The target is lysozyme.

Target sequence: MNIVDLIALFEGYRARAYHCSEGYPTIGYGKKLGPKGAPLDFYQLEVSERVAKFWLEEDIRELAPVANTLCPGLDGVRHGALISMVYQMGERGVKKFKKMLSALAAGDWQRAHDEALDSVWANQTPHRAQKTAIMLLTGEWPA

Starting binder sequence: MRNVEPDYREAERVIREKIEPMRAYGFSPAQLANSLEAAAGEFLERGPEFEEVLFRYLRELRREAKRAAR

Predicted structure:
């Protein structure tokens, strides 16, 4: 398992534009296209799974240093968890998890797990949040 | 089309007409770039003038997005 495959699993592939659960126009593996509520009429084509995967790989490559800035020195699995969170909610969104980030910096994995789940994010996307928090706790990719 | 010379004015118009409604709706420069990239297929098959104008727009939008992120 690697971070690209994990995020692809979380996002799922859609060939045509759709509104995600938060109302953003989205395509491929969760690539956000415009502001909340924007009409899908702007997007009248399909993208192949191969192209969508390429976009995901490029986006993740750009987010890896962002995640490292949020909490340097993490192992690959916990670093990947942060990349997944940044992909979903952006750097500013993840910065709001101050207690989680502080716990990660201190190596307090149990507290990092608990603080990640004590959030609106965990209520909105509980399955993804639970799997992500277990990665923070264990340092192991999901099964 | 019997004229072998590229028509950059038409390519500019077509691509601008794609972007301007999104901008008016409130898309940021980054969102415009993402949207234009997602729609690239409908322009690339129309010829080299569309490809040149498309990549110029993408480059300019990405630069604008980088400035806005400061």
């Amino acid at each position: 398992m690697n971070i690209v495959d994990l995020i692809a699993l979380f996002e799922g592939y859609r060939a045509r534009a759709y509104h995600c659960s938060e109302g953003y126009p989205t395509i491929g593996y969760g690539k956000k296209l415009g502001p909340k509520g924007a009409p899908l009429d702007f997007y009248q084509l399909e993208v192949s799974e191969r192209v969508a995967k390429f976009w995901l790989e490029e986006d993740i490559r750009e987010l890896a240093p962002v995640a490292n800035t949020l909490c340097p020195g993490l192992d690959g699995v916990r670093h990947g968890a942060l990349i997944s969170m940044v992909y979903q909610m952006g750097e500013r969104g993840v910065k709001k998890f101050k207690k989680m980030l502080s716990a990660l910096a201190a190596g307090d994995w149990q507290r990092a797990h608990d603080e990640a789940l004590d959030s609106v994010w965990a209520n909105q996307t509980p399955h993804r949040a639970q799997k992500t928090a277990i990665m923070l706790l264990t340092g192991e990719w999901p099964a | 089309m019997r004229n072998v010379e590229p028509d950059y004015r038409e390519a500019e118009r077509v691509i601008r007409e794609k972007i301007e409604p999104m901008r008016a709706y409130g898309f940021s420069p980054a969102q415009l770039a993402n949207s234009l990239e997602a729609a690239a297929g409908e322009f690339l098959e129309r010829g080299p003038e569309f490809e040149e104008v498309l990549f110029r727009y993408l480059r300019e939008l990405r630069r604008e997005a980088k400035r806005a992120a400061r």

All structures and outcomes here are computed rather than measured, so any of them could be mistaken.

Could M22F cost the binder some of its grip on the target? Yes, the predicted grip loosens sharply. In the starting design, M22 in the binder's first helix rests against target F42, but this candidate has no reliable bound structure. A flexible methionine may fit beside that ring in a way that a rigid phenylalanine cannot.

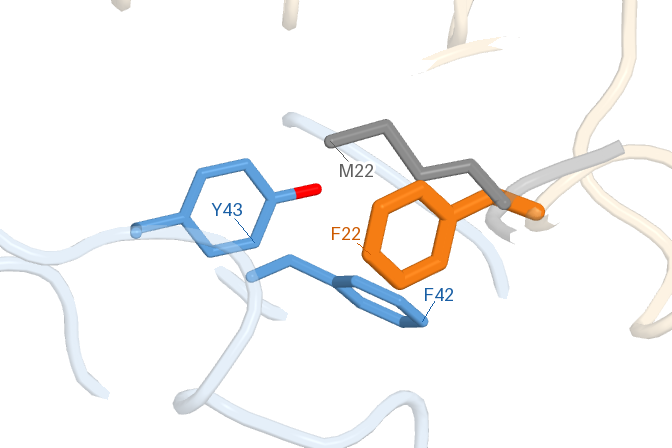
M22F is overlaid on the earlier pose near target F42 and Y43, with the old side chain gray, the new one orange and target residues blue. Each close-up shows one of several predicted models, with close polar atoms joined by dashes; the text counts only contacts that most of the models share.

Is the Y25F/A38E version a better binder than the current lead, still the starting design? No, it is predicted to be far poorer, and its placement is uncertain. Binder Y25 lies against target P35, A38 and P39 and hydrogen bonds to the G37 backbone. The binder's own A38, in the second helix, grazes target L33, L45, V47 and W55. Removing the tyrosine hydroxyl or putting a charge among those hydrophobic residues could each be responsible.

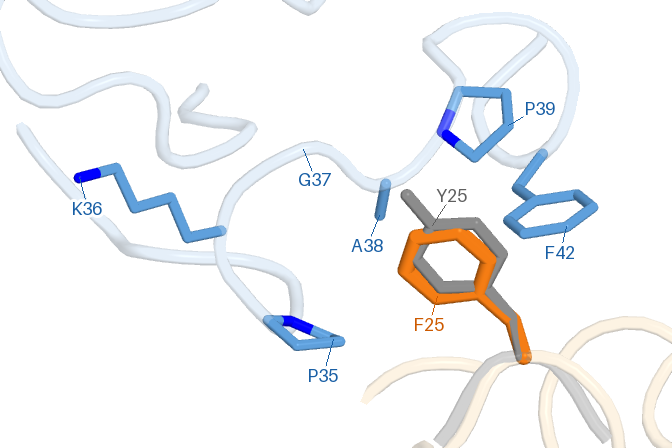
Y25F is shown with the target stretch from P35 to P39 and with F42.

How does Q31M affect the thermodynamic favourability of binding? It is essentially unaffected in the prediction. Methionine in the binder's second helix covers target L33, G34 and P35 just as glutamine does, suggesting that the amide is dispensable here. The edit is not kept.

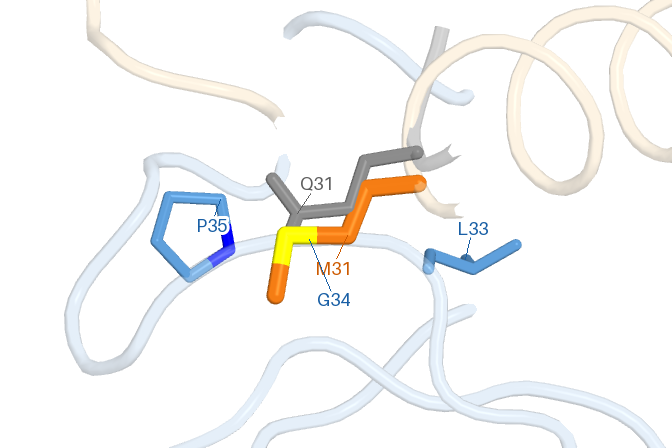
Q31M is shown beside target L33, G34 and P35.

True or false: Q31N/S35F would outperform the current lead. False, it is expected to underperform, and no dependable pose emerges. Binder S35 hydrogen bonds to the target's L33 backbone and to Y43, which it also lies against. Phenylalanine cannot make those side-chain bonds and needs much more room, though the shortening at binder position 31 could also contribute.

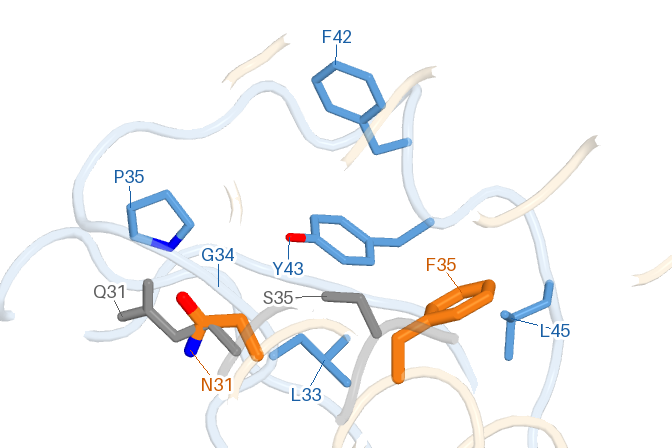
Q31N/S35F is shown with target L33, G34, P35, F42, Y43 and L45.

Could N34Y weaken the binder's hold? Yes, the modelled hold is much weaker. N34, in the binder's second helix, touches target K31 and L33 and hydrogen bonds to the K32 backbone. With tyrosine, the binder finds no convincing position, perhaps because a large ring cannot replace a compact amide so close to the target's strand.

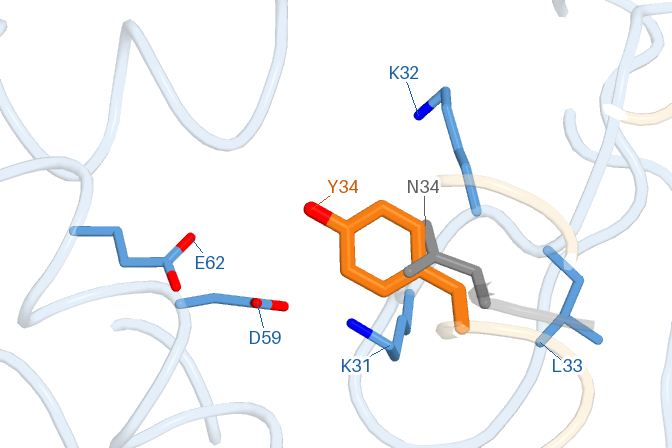
N34Y is shown with target K31, K32, L33, D59 and E62.

Does N34L/A38D make a better binder than the current lead? No, it makes a far poorer one in the prediction, with no trustworthy pose. Leucine lacks the amide suited to bonding with the target's K32 backbone, while aspartate brings a charge to the hydrophobic patch around target L33 and W55. Either could hurt, and the pair does not reveal which.

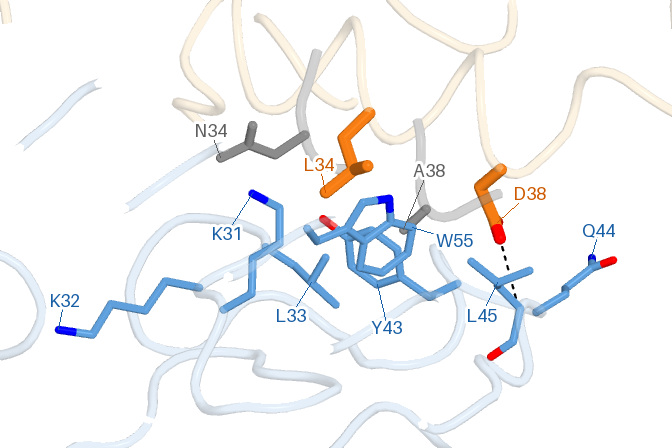
N34L/A38D is shown with target residues including K32, L33, L45 and W55.

What does Q31N alone do to the favourability of binding? The computed favourability stays about the same, so the lead is unchanged. The shorter side chain still reaches target L33 and G34, and giving up P35 appears to cost little. This points to S35F as the likely source of trouble in the earlier pair.

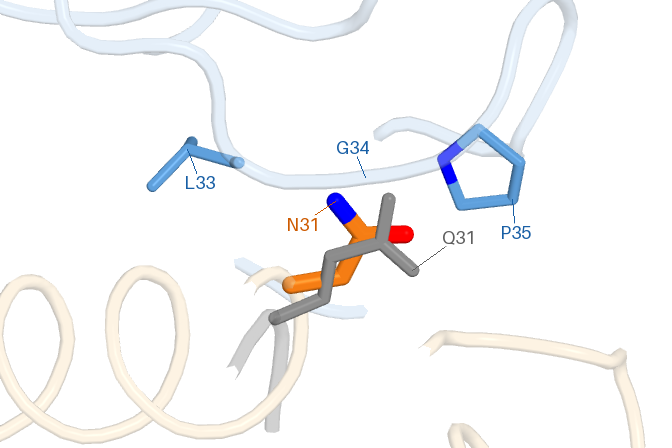
Q31N is shown beside target L33, G34 and P35.

True or false: A39Y would outperform the current lead. True, it is predicted to do so by a wide margin, and it becomes the current lead. Alanine at this position in the binder's second helix only brushes target L45. Tyrosine lies against Y43 and L45 and hydrogen bonds to the backbones of F42 and Q44, so it seems to fill unused space while anchoring itself to the target's loop.

Elsewhere, binder Y25 gains contact with target F42 but loses its bond to G37, and binder K18 loses its bond to the F42 backbone. The new interactions apparently more than repay those losses.

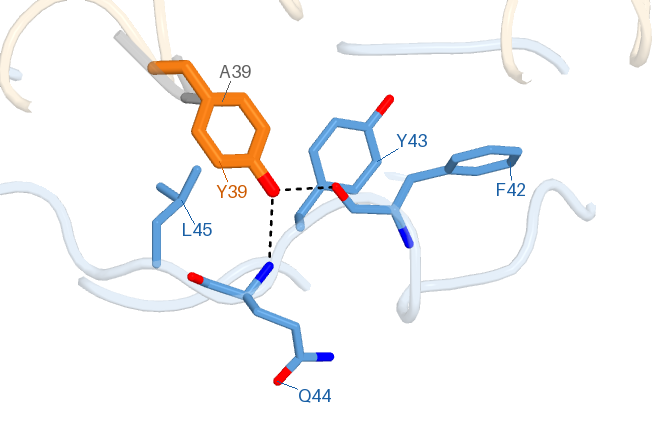
A39Y is shown with target F42, Y43, Q44 and L45.

Could F27V loosen the grip of this new lead? Yes, the predicted grip slackens greatly, and the bound arrangement becomes uncertain. F27 sits in the loop between the binder's first two helices and touches target G34, P35, A38, F42 and Y43. Valine is also hydrophobic, but is probably too small to span that surface.

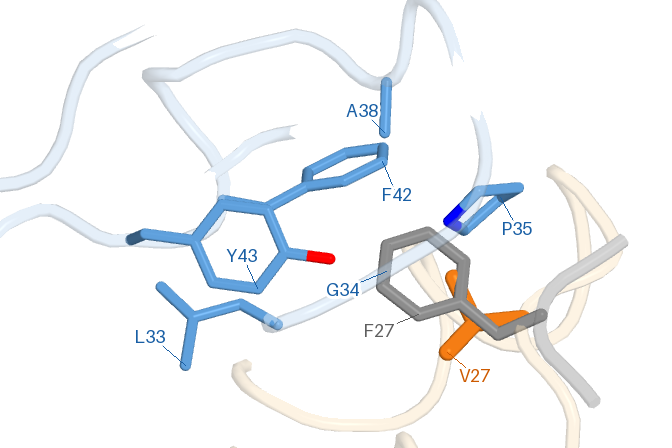
F27V is shown with target L33, G34, P35, A38, F42 and Y43.

Would P21V/N34W be a better binder than the current lead? No, it is expected to be much poorer, and it cannot be placed with confidence. P21, in the binder's first helix, makes only glancing contact with target F42. Tryptophan replaces the amide at the target's K32 backbone with a bulky ring, echoing N34Y, although the loss of proline may also matter.

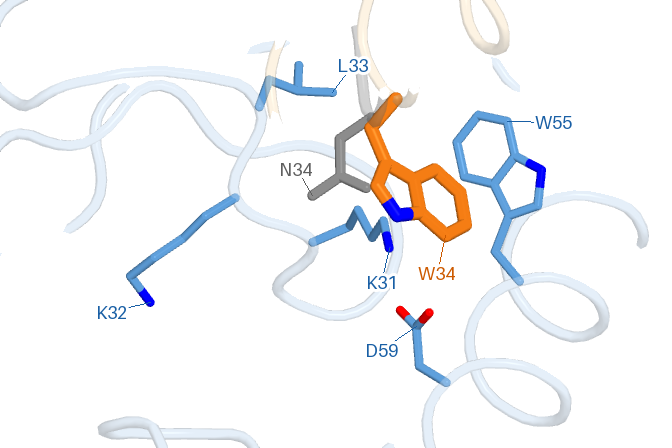
N34W is shown with target K31, K32, L33, W55 and D59.

Which way does N34L/A38L move the favourability of binding? It goes down in the prediction. Binder L34 still touches target K31 and L33 but makes no bond to K32. Binder L38 reaches target L33, Y43 and W55, whereas alanine in the current lead rests on L45.

Binder Y25 regains its bond to target G37, but binder Q31 leaves target L33 and P35, and binder S35 loses its bond to the L33 backbone. The added bulk may be nudging the helix out of place, though neither edit can be blamed alone.

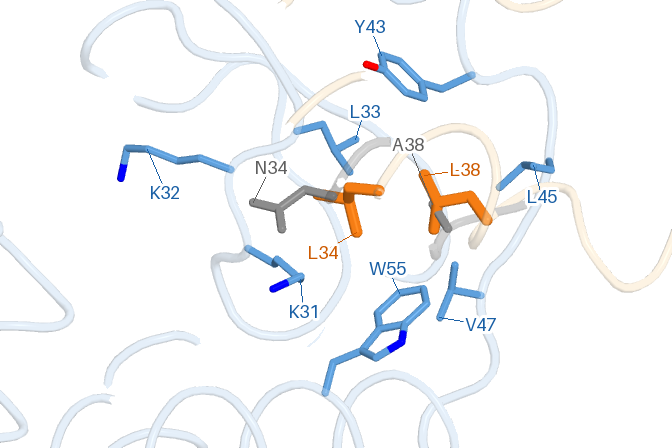
N34L/A38L is shown with target K31, K32, L33, Y43, L45, V47 and W55.

True or false: Y25L/F27K would beat the current lead. False, it is predicted to fall far behind, with no settled pose. Both edits remove binder rings that lie against target P35, A38 and F42. Leucine offers less flat surface and lysine brings a charge to a largely nonpolar patch, so both are plausible causes.

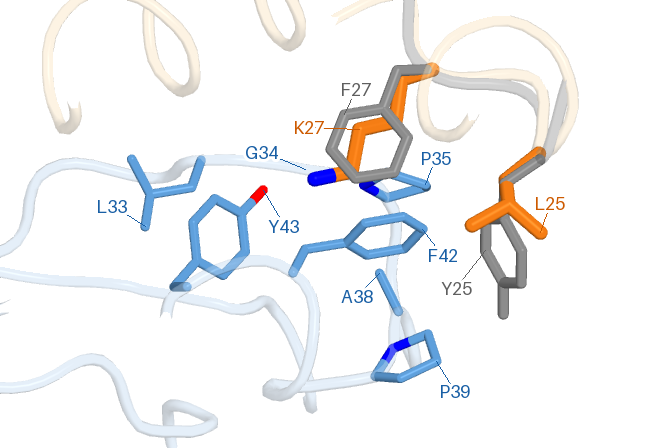
Y25L/F27K is overlaid on the earlier pose, with target residues including P35, A38, P39, F42 and Y43.

Could F27Y/Q31L cost the binder some grip? No, the modelled grip tightens, and both edits join A39Y in the current lead. Binder Y27 keeps all of phenylalanine's contacts and adds a hydrogen bond to target Y43. Binder L31 covers target L33, G34 and P35 and also reaches K32.

Binder P21 now settles against target F42 and binder M22 against Y43, while binder N34 loses contact with target L33. The added hydroxyl and the more hydrophobic residue at position 31 could both help, but this candidate cannot divide the credit.

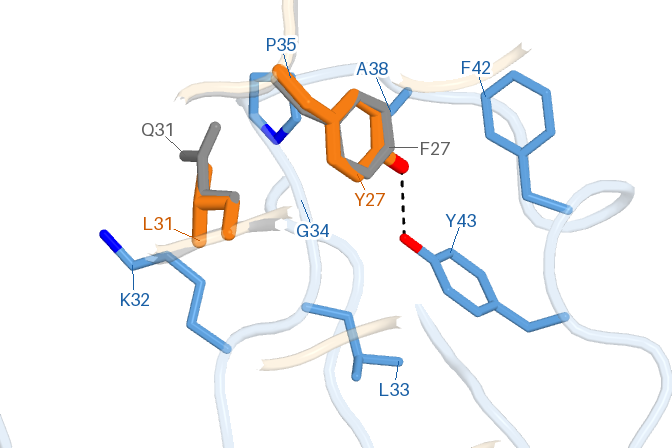
F27Y/Q31L is shown with target K32, L33, G34, P35, A38, F42 and Y43.

Is R9E/Y27F a better binder than the current lead? No, it is computed to be poorer. Position 9, in the binder's first helix, has no lasting contact with the target before or after. Phenylalanine at 27 keeps the packing but drops the bond to target Y43, and binder P21 slips off target F42. The hydroxyl seems useful, although an indirect effect of R9E remains possible.

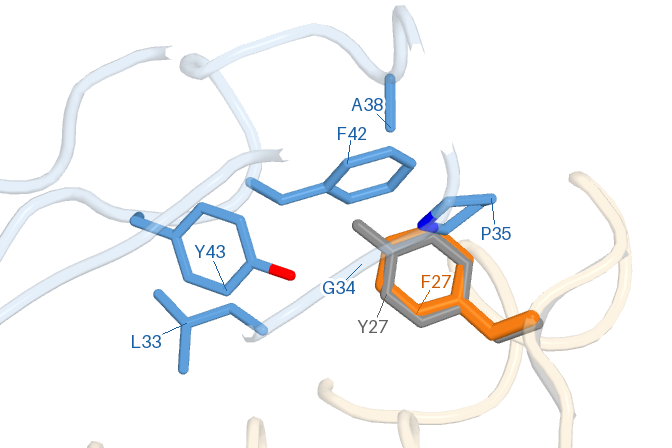
Y27F is shown with target L33, G34, P35, A38, F42 and Y43.

How is the favourability of binding affected by E37L? It is predicted to fall. E37, in the binder's second helix, forms a salt bridge with target K31 and lies against W55. Leucine keeps the tryptophan contact but cannot pair with the lysine, which suggests that the negative charge is worth keeping.

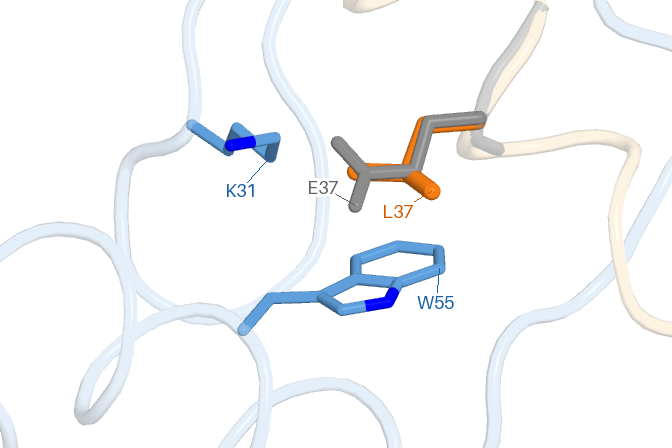
E37L is shown with target K31 and W55.

True or false: Y27K would outperform the current lead. False, it is expected to do far worse, and no credible pose is found. Lysine removes the ring that fits among target G34, P35, A38, F42 and Y43. As with valine, the likely lesson is that this site needs a broad aromatic face, and burying a charge may add to the cost.

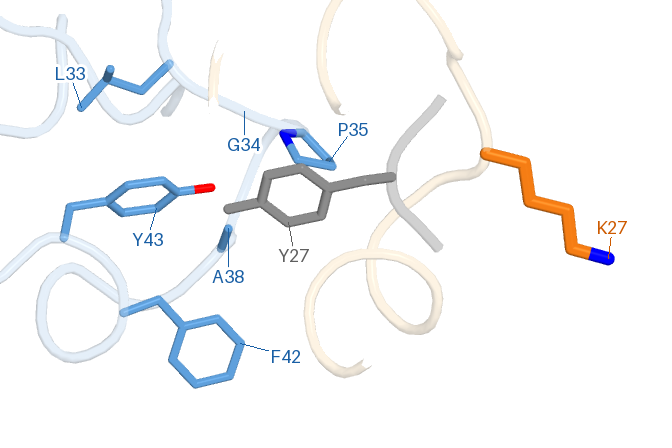
Y27K is shown with target L33, G34, P35, A38, F42 and Y43.

Could A11V/Y27F weaken the binder's hold? Yes, the predicted hold weakens. Neither residue at position 11, in the binder's first helix, touches the target consistently. Once again, the bond from binder position 27 to target Y43 disappears, as does the contact of binder P21 with target F42. The same losses alongside a different partner edit strengthen the case for tyrosine.

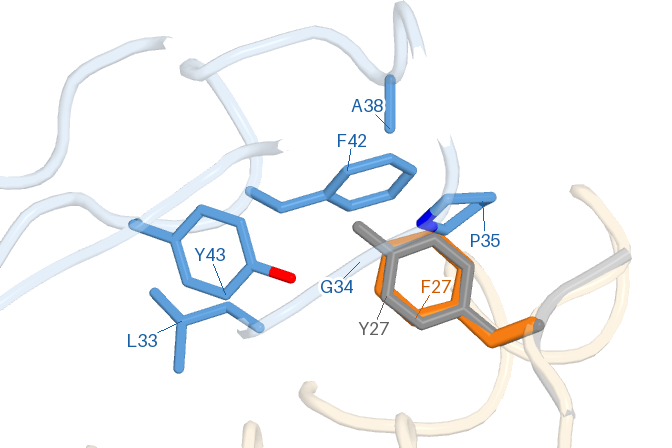
Y27F from this candidate is shown with target L33, G34, P35, A38, F42 and Y43.

Does F50D/A69V give a better binder than the current lead? No, the prediction makes it far poorer. Both positions are in the binder's third helix and have no regular target contact before or after, so direct contacts do not explain the result.

Binder E45 gains a salt bridge with target R50, but like charges also meet: binder E37 nears target D59, and binder R62 nears target K31. One possibility is that replacing phenylalanine with aspartate disturbs the binder's own packing and shifts how it docks, though A69V is not tested separately.

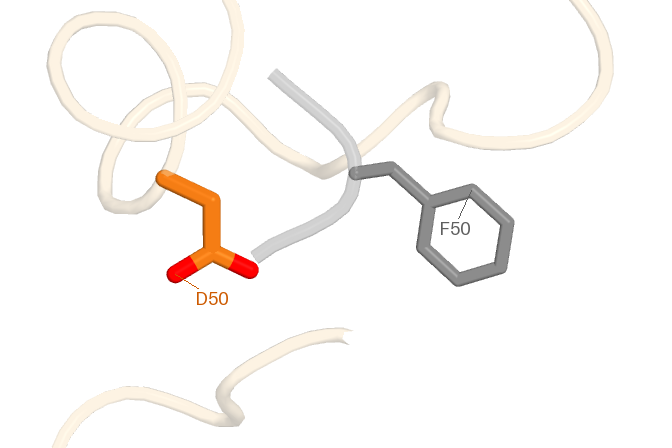
F50D is shown with the old binder overlaid on the new pose and no target residue near enough to draw.

The best design overall carries F27Y/Q31L/A39Y. It is predicted to bind far better than the starting design, and its interface is modelled with confidence.

Final binder sequence: MRNVEPDYREAERVIREKIEPMRAYGYSPALLANSLEAYAGEFLERGPEFEEVLFRYLRELRREAKRAAR

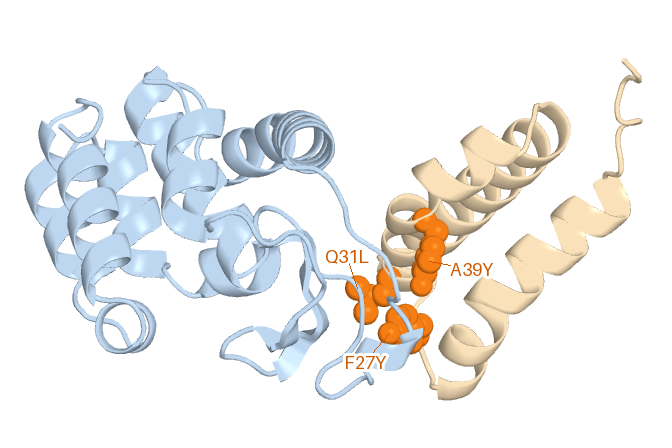
The final complex is shown with the target pale blue, the binder pale orange and the side chains that differ from the start as orange spheres.

The predictions favor a binder that covers the target's loop from L33 to L45 with aromatic rings and secures them with hydrogen bonds. The clearest gain comes from tyrosine at binder position 39, against target Y43 and L45 and bonded to the F42 and Q44 backbones. Binder position 27 needs a ring, preferably a tyrosine that can bond to target Y43. Binder Y25 covers target P35, A38 and P39 and bonds to G37 in the final model, while binder P21 and M22 flank target F42.

Along the binder's second helix, the predictions favor compact polar residues, N34 and S35, for the target's K32 and L33 backbones, and E37 to pair with target K31. Binder position 31 is tolerant, with leucine in the best design. Position 38 seems safest as alanine, although its replacements all come with other edits.

The changes to avoid, on these predictions, are phenylalanine at binder position 22, bulky rings at 34 or 35, and small or charged residues at 27. Acids at 38 and charges at potentially structural sites such as F50 also look risky.